Client: How does a small helical binder grip a site where charged side chains lie among aromatic and other nonpolar ones? My target is glutathione S-transferase Z2 from flowering plants.

Target sequence: MSYVTDFYQAKLKLYSYWRSSCAHRVRIALTLKGLDYEYIPVNLLKGDQSDSDFKKINPMGTVPALVDGDVVINDSFAIIMYLDDKYPEPPLLPSDYHKRAVNYQATSIVMSGIQPHQNMALFRYLEDKINAEEKTAWITNAITKGFTALEKLLVSCAGKYATGDEVYLADLFLAPQIHAAFNRFHINMEPFPTLARFYESYNELPAFQNAVPEKQPDTPSTI

Starting minibinder: SKMTIEELIADIAAKKRYIVFLEALKDEPEGNKELSDEFQIDIEITEIVIRQLEKQLEQAIKDAQ

Computed backbone of the complex, before any changes:
């Protein structure tokens, strides 16, 4: 009865933390593709990321980590590309080469242009060198600069979503970044009407609704 | 584009409740000290935003007089 054994071996596991934007991206991808998975909370508050068993499968100790049988993948971009290759429907990249490039550009702005400025190691290093107002301005300026670039990039190719009327890779990176910008960093979205409209569209989709940090198994009950 | 007095009051109150939530997570007795710094930074950012909203509220009240 290899049928039953294959089913259990093929069940995906996602190591996640409810507040991680990177894990948020992967939750969207899994849900869009209709993939059942085991949610394995990594309680960063208790230091579970340093656990020796977790470190054996993920030496960096980071979330998200995807386990697919014997395959272990770290990094949200790598995980999403793995999922899109293995489970091609619905596709997370358009066939049009220009729209594909725009999806990669938007993804890169989030991964490389915005997210590094939210790094806790940076703020620990800077703790005694800058005050709270300067830390706030640093994060706010980085997000605002990145959103200005994204607004300009996407306005000409936008439909209901970033590069048309289908959800693609850019949308998987935009939704968590805008969610954090609004809810954690209190960014005013009025200068970014195109991005604000995408976020409203995402909030209508079950895959995006179910992936929000506030609805995860490890979300604190009082949020 | 400008928030009303009622909207400003509601937003300030919501952000103050958010700080209480973050402080509870930061101060958990069994909490991870490394994550506590993230919550502290988020508290500081939210406090600064509250002060900005309070200035806007004061101005909106003056403008309505």
């Amino acid at each position: 009865m290899s049928y039953v054994t294959d089913f259990y071996q093929a069940k995906l596991k996602l190591y996640s933390y409810w507040r991680s934007s990177c894990a948020h991206r992967v939750r969207i991808a899994l849900t869009l593709k209709g993939l059942d998975y085991e949610y394995i909370p990594v309680n960063l508050l208790k230091g579970d990321q340093s656990d020796s068993d977790f470190k054996k499968i993920n030496p960096m100790g980071t979330v998200p980590a995807l386990v697919d049988g014997d395959v272990v993948i770290n990094d949200s971009f790598a995980i999403i590309m793995y999922l899109d290759d293995k489970y091609p429907e619905p596709p997370l990249l358009p066939s049009d080469y220009h729209k594909r490039a725009v999806n990669y550009q938007a993804t890169s702005i989030v991964m490389s242009g915005i997210q590094p400025h939210q790094n806790m190691a940076l703020f620990r290093y800077l703790e005694d060198k800058i005050n709270a107002e300067e830390k706030t301005a640093w994060i706010t300026n980085a997000i605002t600069k990145g959103f200005t670039a994204l607004e300009k990039l996407l306005v000409s190719c936008a439909g209901k979503y970033a590069t048309g009327d289908e959800v693609y890779l850019a949308d998987l990176f935009l939704a968590p970044q805008i969610h954090a910008a609004f809810n954690r960093f209190h960014i005013n979205m009025e200068p970014f009407p195109t991005l604000a409209r995408f976020y409203e569209s995402y909030n209508e989709l079950p895959a995006f609704q179910n992936a929000v940090p506030e609805k995860q198994p490890d979300t604190p009950s009082t949020i | 584009s400008k928030m009303t007095i009622e909207e400003l009051i509601a937003d300030i109150a919501a952000k103050k409740r958010y700080i209480v939530f973050l402080e509870a997570l930061k101060d958990e007795p069994e909490g991870n000290k490394e994550l506590s710094d993230e919550f502290q930074i988020d508290i500081e950012i939210t406090e600064i935003v509250i002060r900005q909203l309070e200035k806007q509220l004061e101005q909106a009240i003056k403008d309505a007089q």

Consultant: It has to balance covering nonpolar surface against the cost of stripping water from charges. The structures here are predicted, and every verdict on binding is computed from them rather than measured.

Client: Take the binder mutations Y18W/E38D/F39L/D42L. What happens?

Consultant: All four original residues touch target R19. Binder E38 and D42 form salt bridges with both it and target R184, while Y18 also rests against target H186. The candidate shows a large predicted loss, with no reliable placement on the target. Shortening one acid and removing the other may be responsible, but the four effects cannot be separated.

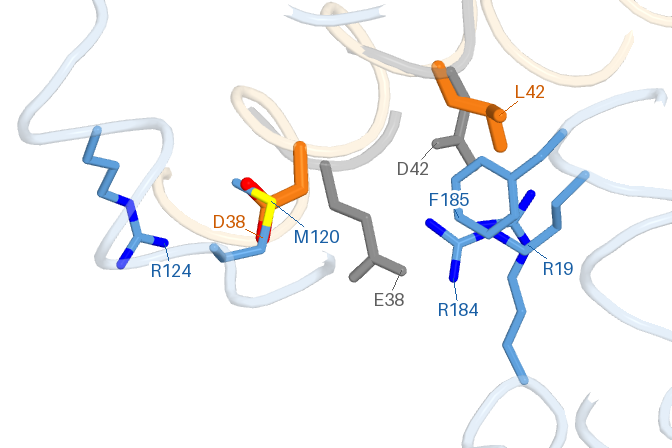
E38D and D42L are overlaid on the earlier pose near target R19 and R184, with old side chains gray, new ones orange and target residues blue. Dashes in these pictures mark polar contacts in a single prediction; the text counts only contacts that most of the models share.

Client: What about I41N?

Consultant: Binder I41, in the second helix, lies against target M120 and F123. This candidate ranks far better and becomes the working design. Asparagine keeps both contacts and hydrogen-bonds to target K135, which also gains a salt bridge with binder E44. Those polar links probably outweigh E44's new proximity to the like-charged target E127.

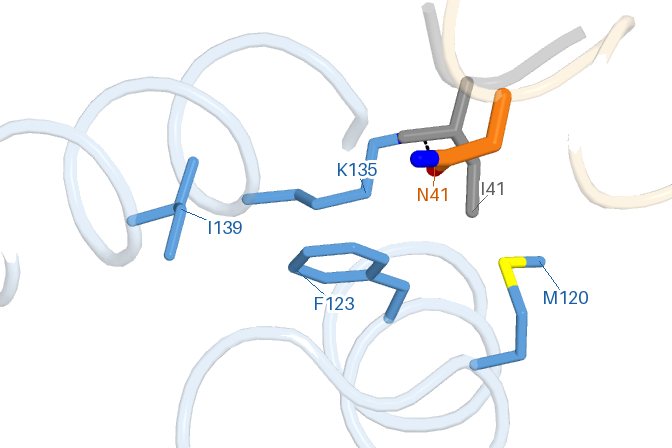
I41N is shown with target M120, F123 and K135.

Client: And F21Q?

Consultant: In the first helix, F21 contacts target W18, P220, T222 and I223. The mutation is predicted to improve binding and is kept. Glutamine hydrogen-bonds to the backbone of target T222, and binder L35 now reaches target N43. A polar partner may suit this target loop better than a ring does.

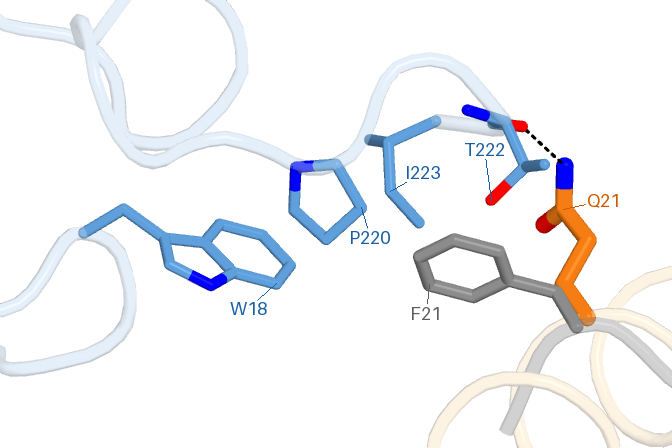
F21Q appears beside target W18, P220, T222 and I223.

Client: How does D42S fare?

Consultant: D42 pairs with target R19 and R184. The predicted effect is strongly negative, and no dependable complex emerges. Serine is shorter and uncharged, so it presumably cannot hold the two arginines.

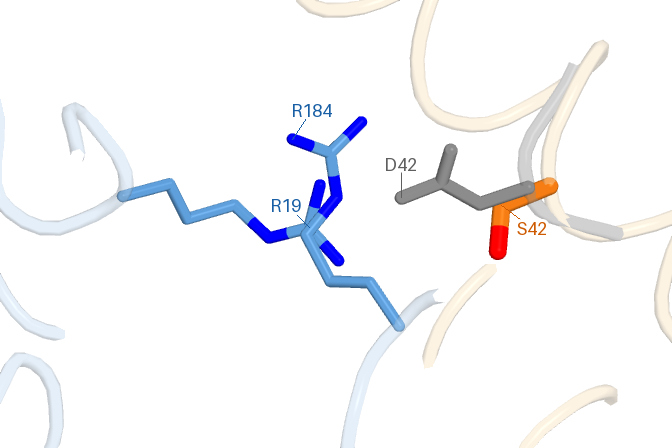
D42S is overlaid on the earlier pose beside target R19 and R184.

Client: What does D27N do?

Consultant: D27, in the first helix, has no consistent partner on the target. The ranking hardly moves, so the working design stands. Asparagine finds no partner either, which probably explains the indifference.

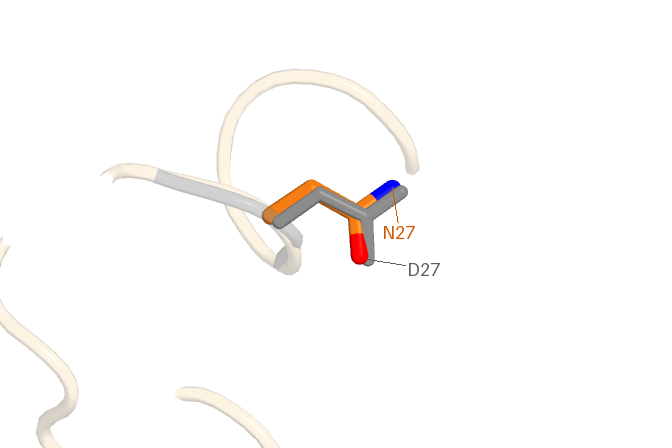
D27N is shown with no target residue near enough to draw.

Client: And K15N?

Consultant: K15 leans from the first helix onto target H186. The mutation is predicted to weaken binding greatly. Asparagine only grazes that histidine, and contacts shift elsewhere, with binder N41 leaving target F123 and binder L35 leaving target N43. Lysine's long chain seems to supply a reach that asparagine lacks.

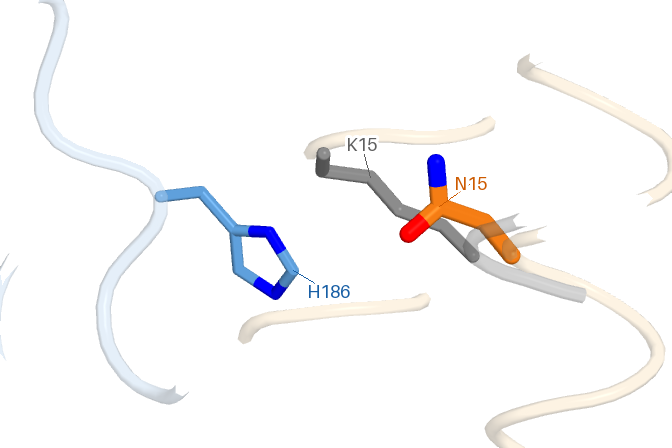
K15N is shown beside target H186.

Client: What comes of L35A?

Consultant: L35, in the second helix, sits against target Y17 and N43. Predicted binding is about the same, and the working design keeps leucine. Alanine scarcely reaches target Y17, suggesting that the lost packing contributes little.

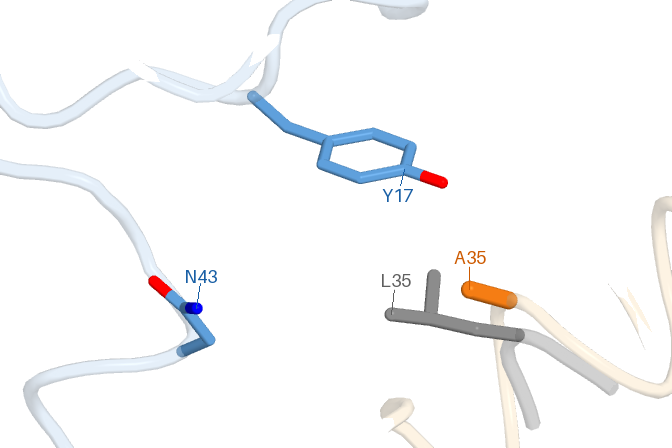
L35A appears with target Y17 and N43.

Client: Suppose we combine D27N/G31Q/L35A/I48V?

Consultant: Binder D27 and the loop residue G31 have no regular contacts, L35 meets target Y17 and N43, and I48 meets target A132, E133 and T136. The result is a predicted gain, and all four mutations enter the working design. Valine retains isoleucine's partners, N27 and Q31 remain unengaged, and A35 makes only glancing contact. Binder N32 and F39 now reach target N43 and W18, respectively. Since D27N and L35A are neutral separately, G31Q, I48V or the combination may subtly adjust the fit.

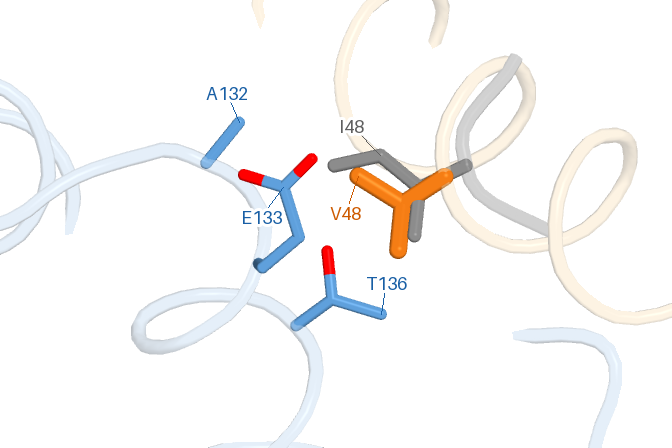
I48V is shown against target A132, E133 and T136.

Client: How about K15L/E38Q/F39M/V48M?

Consultant: K15 touches target H186, E38 pairs with both target arginines, F39 lies on target W18 and R19, and V48 covers target A132, E133 and T136. The candidate ranks far worse and cannot be docked with confidence. Neutralizing E38 is a plausible cause, though any of the others could contribute.

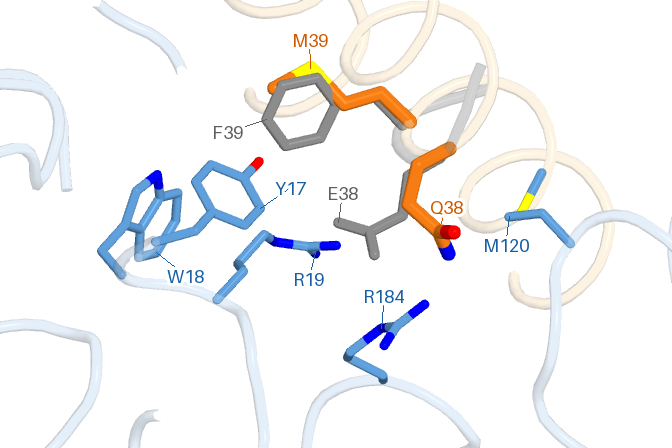
E38Q and F39M are overlaid on the earlier pose near target W18, R19 and R184.

Client: What about D42A?

Consultant: The aspartate still bridges target R19 and R184. Alanine is predicted to impair binding severely, leaving the binder's position uncertain. As with serine, the likely problem is the missing carboxylate between two positive charges.

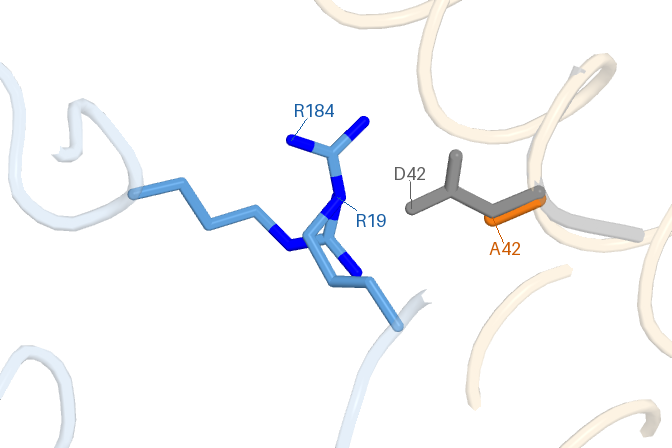
D42A is overlaid on the earlier pose with target R19 and R184.

Client: And R51K?

Consultant: R51, further along the second helix, forms a salt bridge with target E133. The predicted effect is negligible, and arginine stays. Lysine only brushes the glutamate, so this bridge appears to matter little.

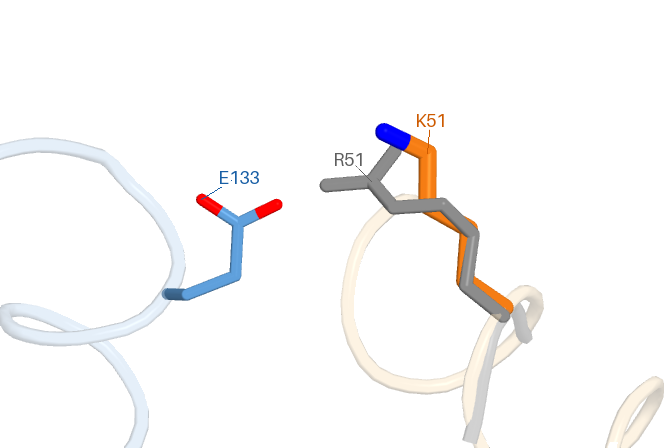
R51K appears beside target E133.

Client: Where does E30T/A35M/N41L/R51K rank?

Consultant: The backbone of binder E30 hydrogen-bonds to target K46, and A35 skims target Y17 and N43. N41 contacts target M120 and F123 and bonds to K135, while R51 pairs with target E133. This candidate ranks worse. M35 settles against target Y17, but T30 and K51 have no lasting contacts, and the binder's packing at target N43 and W18 is lost. L41 keeps its neighbors without the hydrogen bond. That fits asparagine's advantage over isoleucine, although N41L is not isolated here.

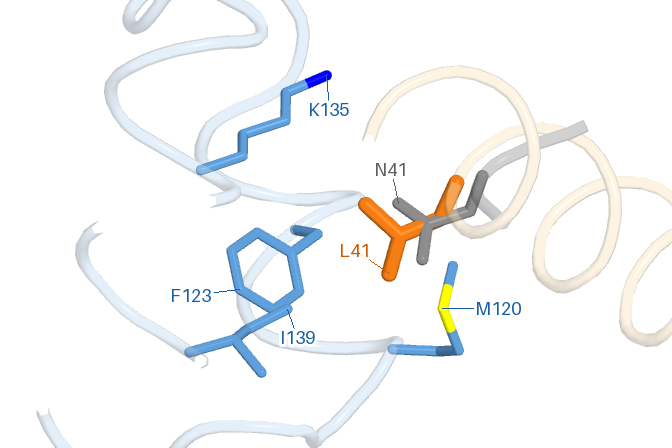
N41L is shown among target M120, F123 and K135.

Client: What happens with I45S?

Consultant: I45, in the second helix, rests on target F185. A large predicted loss follows. Serine leaves that ring and only just reaches target K135 and T136. Nonpolar coverage seems important here, and a new salt bridge from binder E30 to target K46 does not compensate.

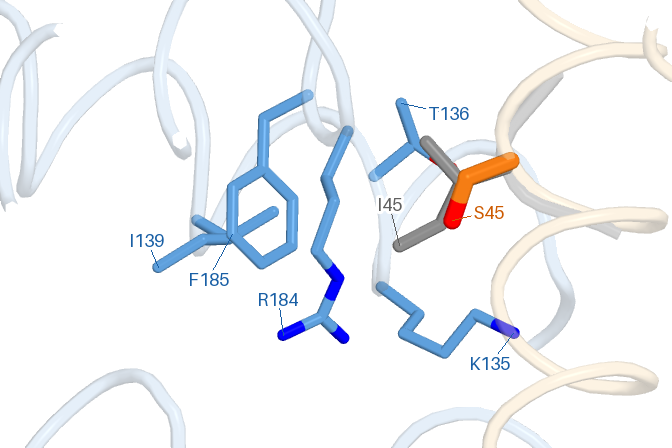
I45S appears with target K135, T136 and F185.

Client: And Q21E?

Consultant: Q21 bonds to the backbone of target T222 and lies against I223. The ranking is essentially unchanged, so glutamine remains. Glutamate loses the bond and makes only faint contact with target I223. The hydrogen bond alone therefore seems not to explain glutamine's advantage over phenylalanine, and polarity may matter more.

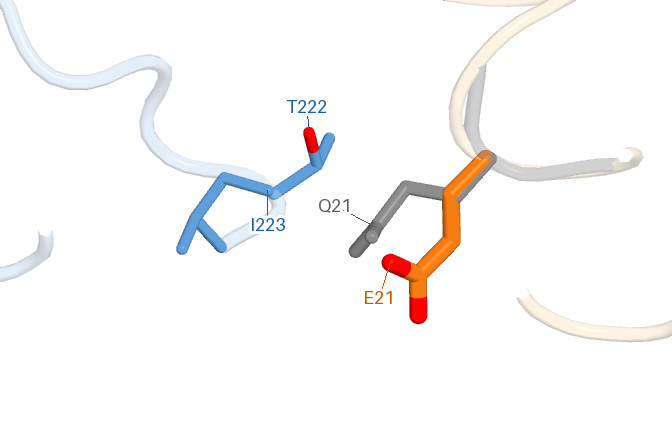
Q21E is shown beside target T222 and I223.

Client: What of Q21F/L22Q/D37L/D42Y?

Consultant: Q21 meets target T222 and I223, and L22 grazes target R19. D37 pairs with target R124, and D42 with target R19 and R184. Together the mutations are predicted to weaken binding sharply. There are new contacts: F21 lies on target W18, P220 and I223, Q22 hydrogen-bonds to target R19, and L37 touches target R124. Y42 lodges among target R19, M120, R184 and F185, bonding to R184. But the salt bridges of both aspartates vanish, as does binder E38's bridge to target R19. The added packing apparently cannot replace that charge pairing.

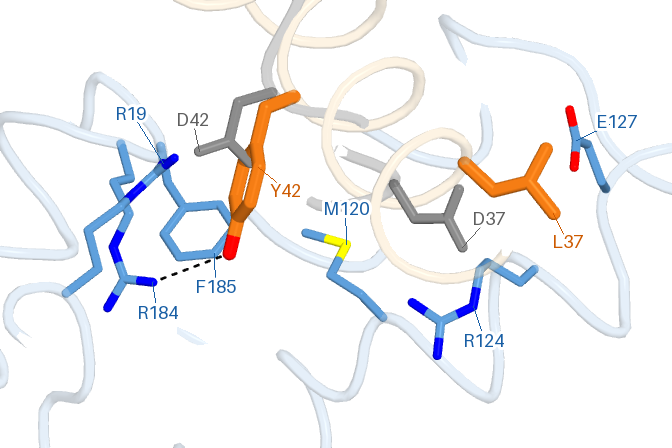
D42Y and D37L are shown near target R19, R124, R184 and F185.

Client: How does E38L compare?

Consultant: E38 forms salt bridges with target R19 and R184. The predicted effect is negative. Leucine packs against target M120 instead, and binder N32 loses target N43. The missing charge is the likely cost, though the penalty is smaller than for replacing D42.

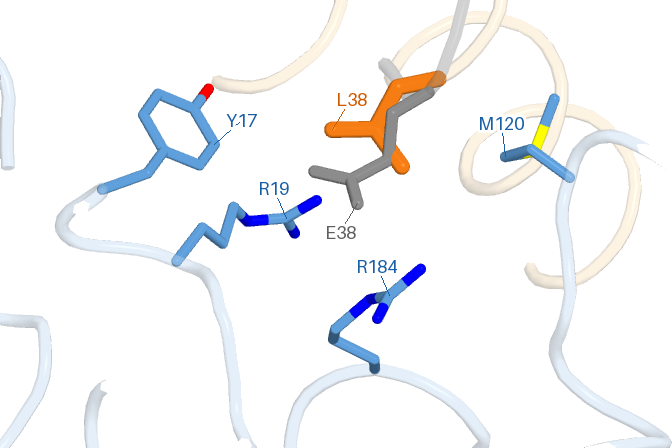
E38L appears with target R19, M120 and R184.

Client: Which design ranks highest overall?

Consultant: The working design with F21Q/D27N/G31Q/L35A/I41N/I48V. It ranks far better than the start, and its interface is predicted with confidence.

Final sequence: SKMTIEELIADIAAKKRYIVQLEALKNEPEQNKEASDEFQNDIEITEVVIRQLEKQLEQAIKDAQ

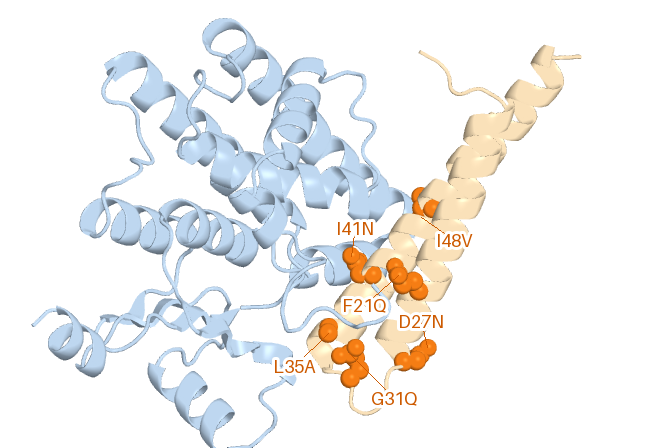
The final complex shows the target in pale blue and the binder in pale orange, with side chains that differ from the start as orange spheres.

Client: So what does this target want from a binder?

Consultant: The predictions favor acids facing target R19 and R184: aspartate at binder position 42 above all, supported by glutamate at 38. They also favor a nonpolar side chain such as isoleucine at 45 against target F185, and lysine's reach at 15 toward target H186. Asparagine suits position 41, where it can bond to target K135, and a polar residue ranks above phenylalanine at 21. Binder positions 27, 35 and 51 tolerate the single mutations tried, while the roles of Y18 and F39 are never isolated. On these predictions, avoid removing the central acids, putting short polar residues at 15 or 45, or trading the polar links at 38, 41 and 42 for nonpolar bulk.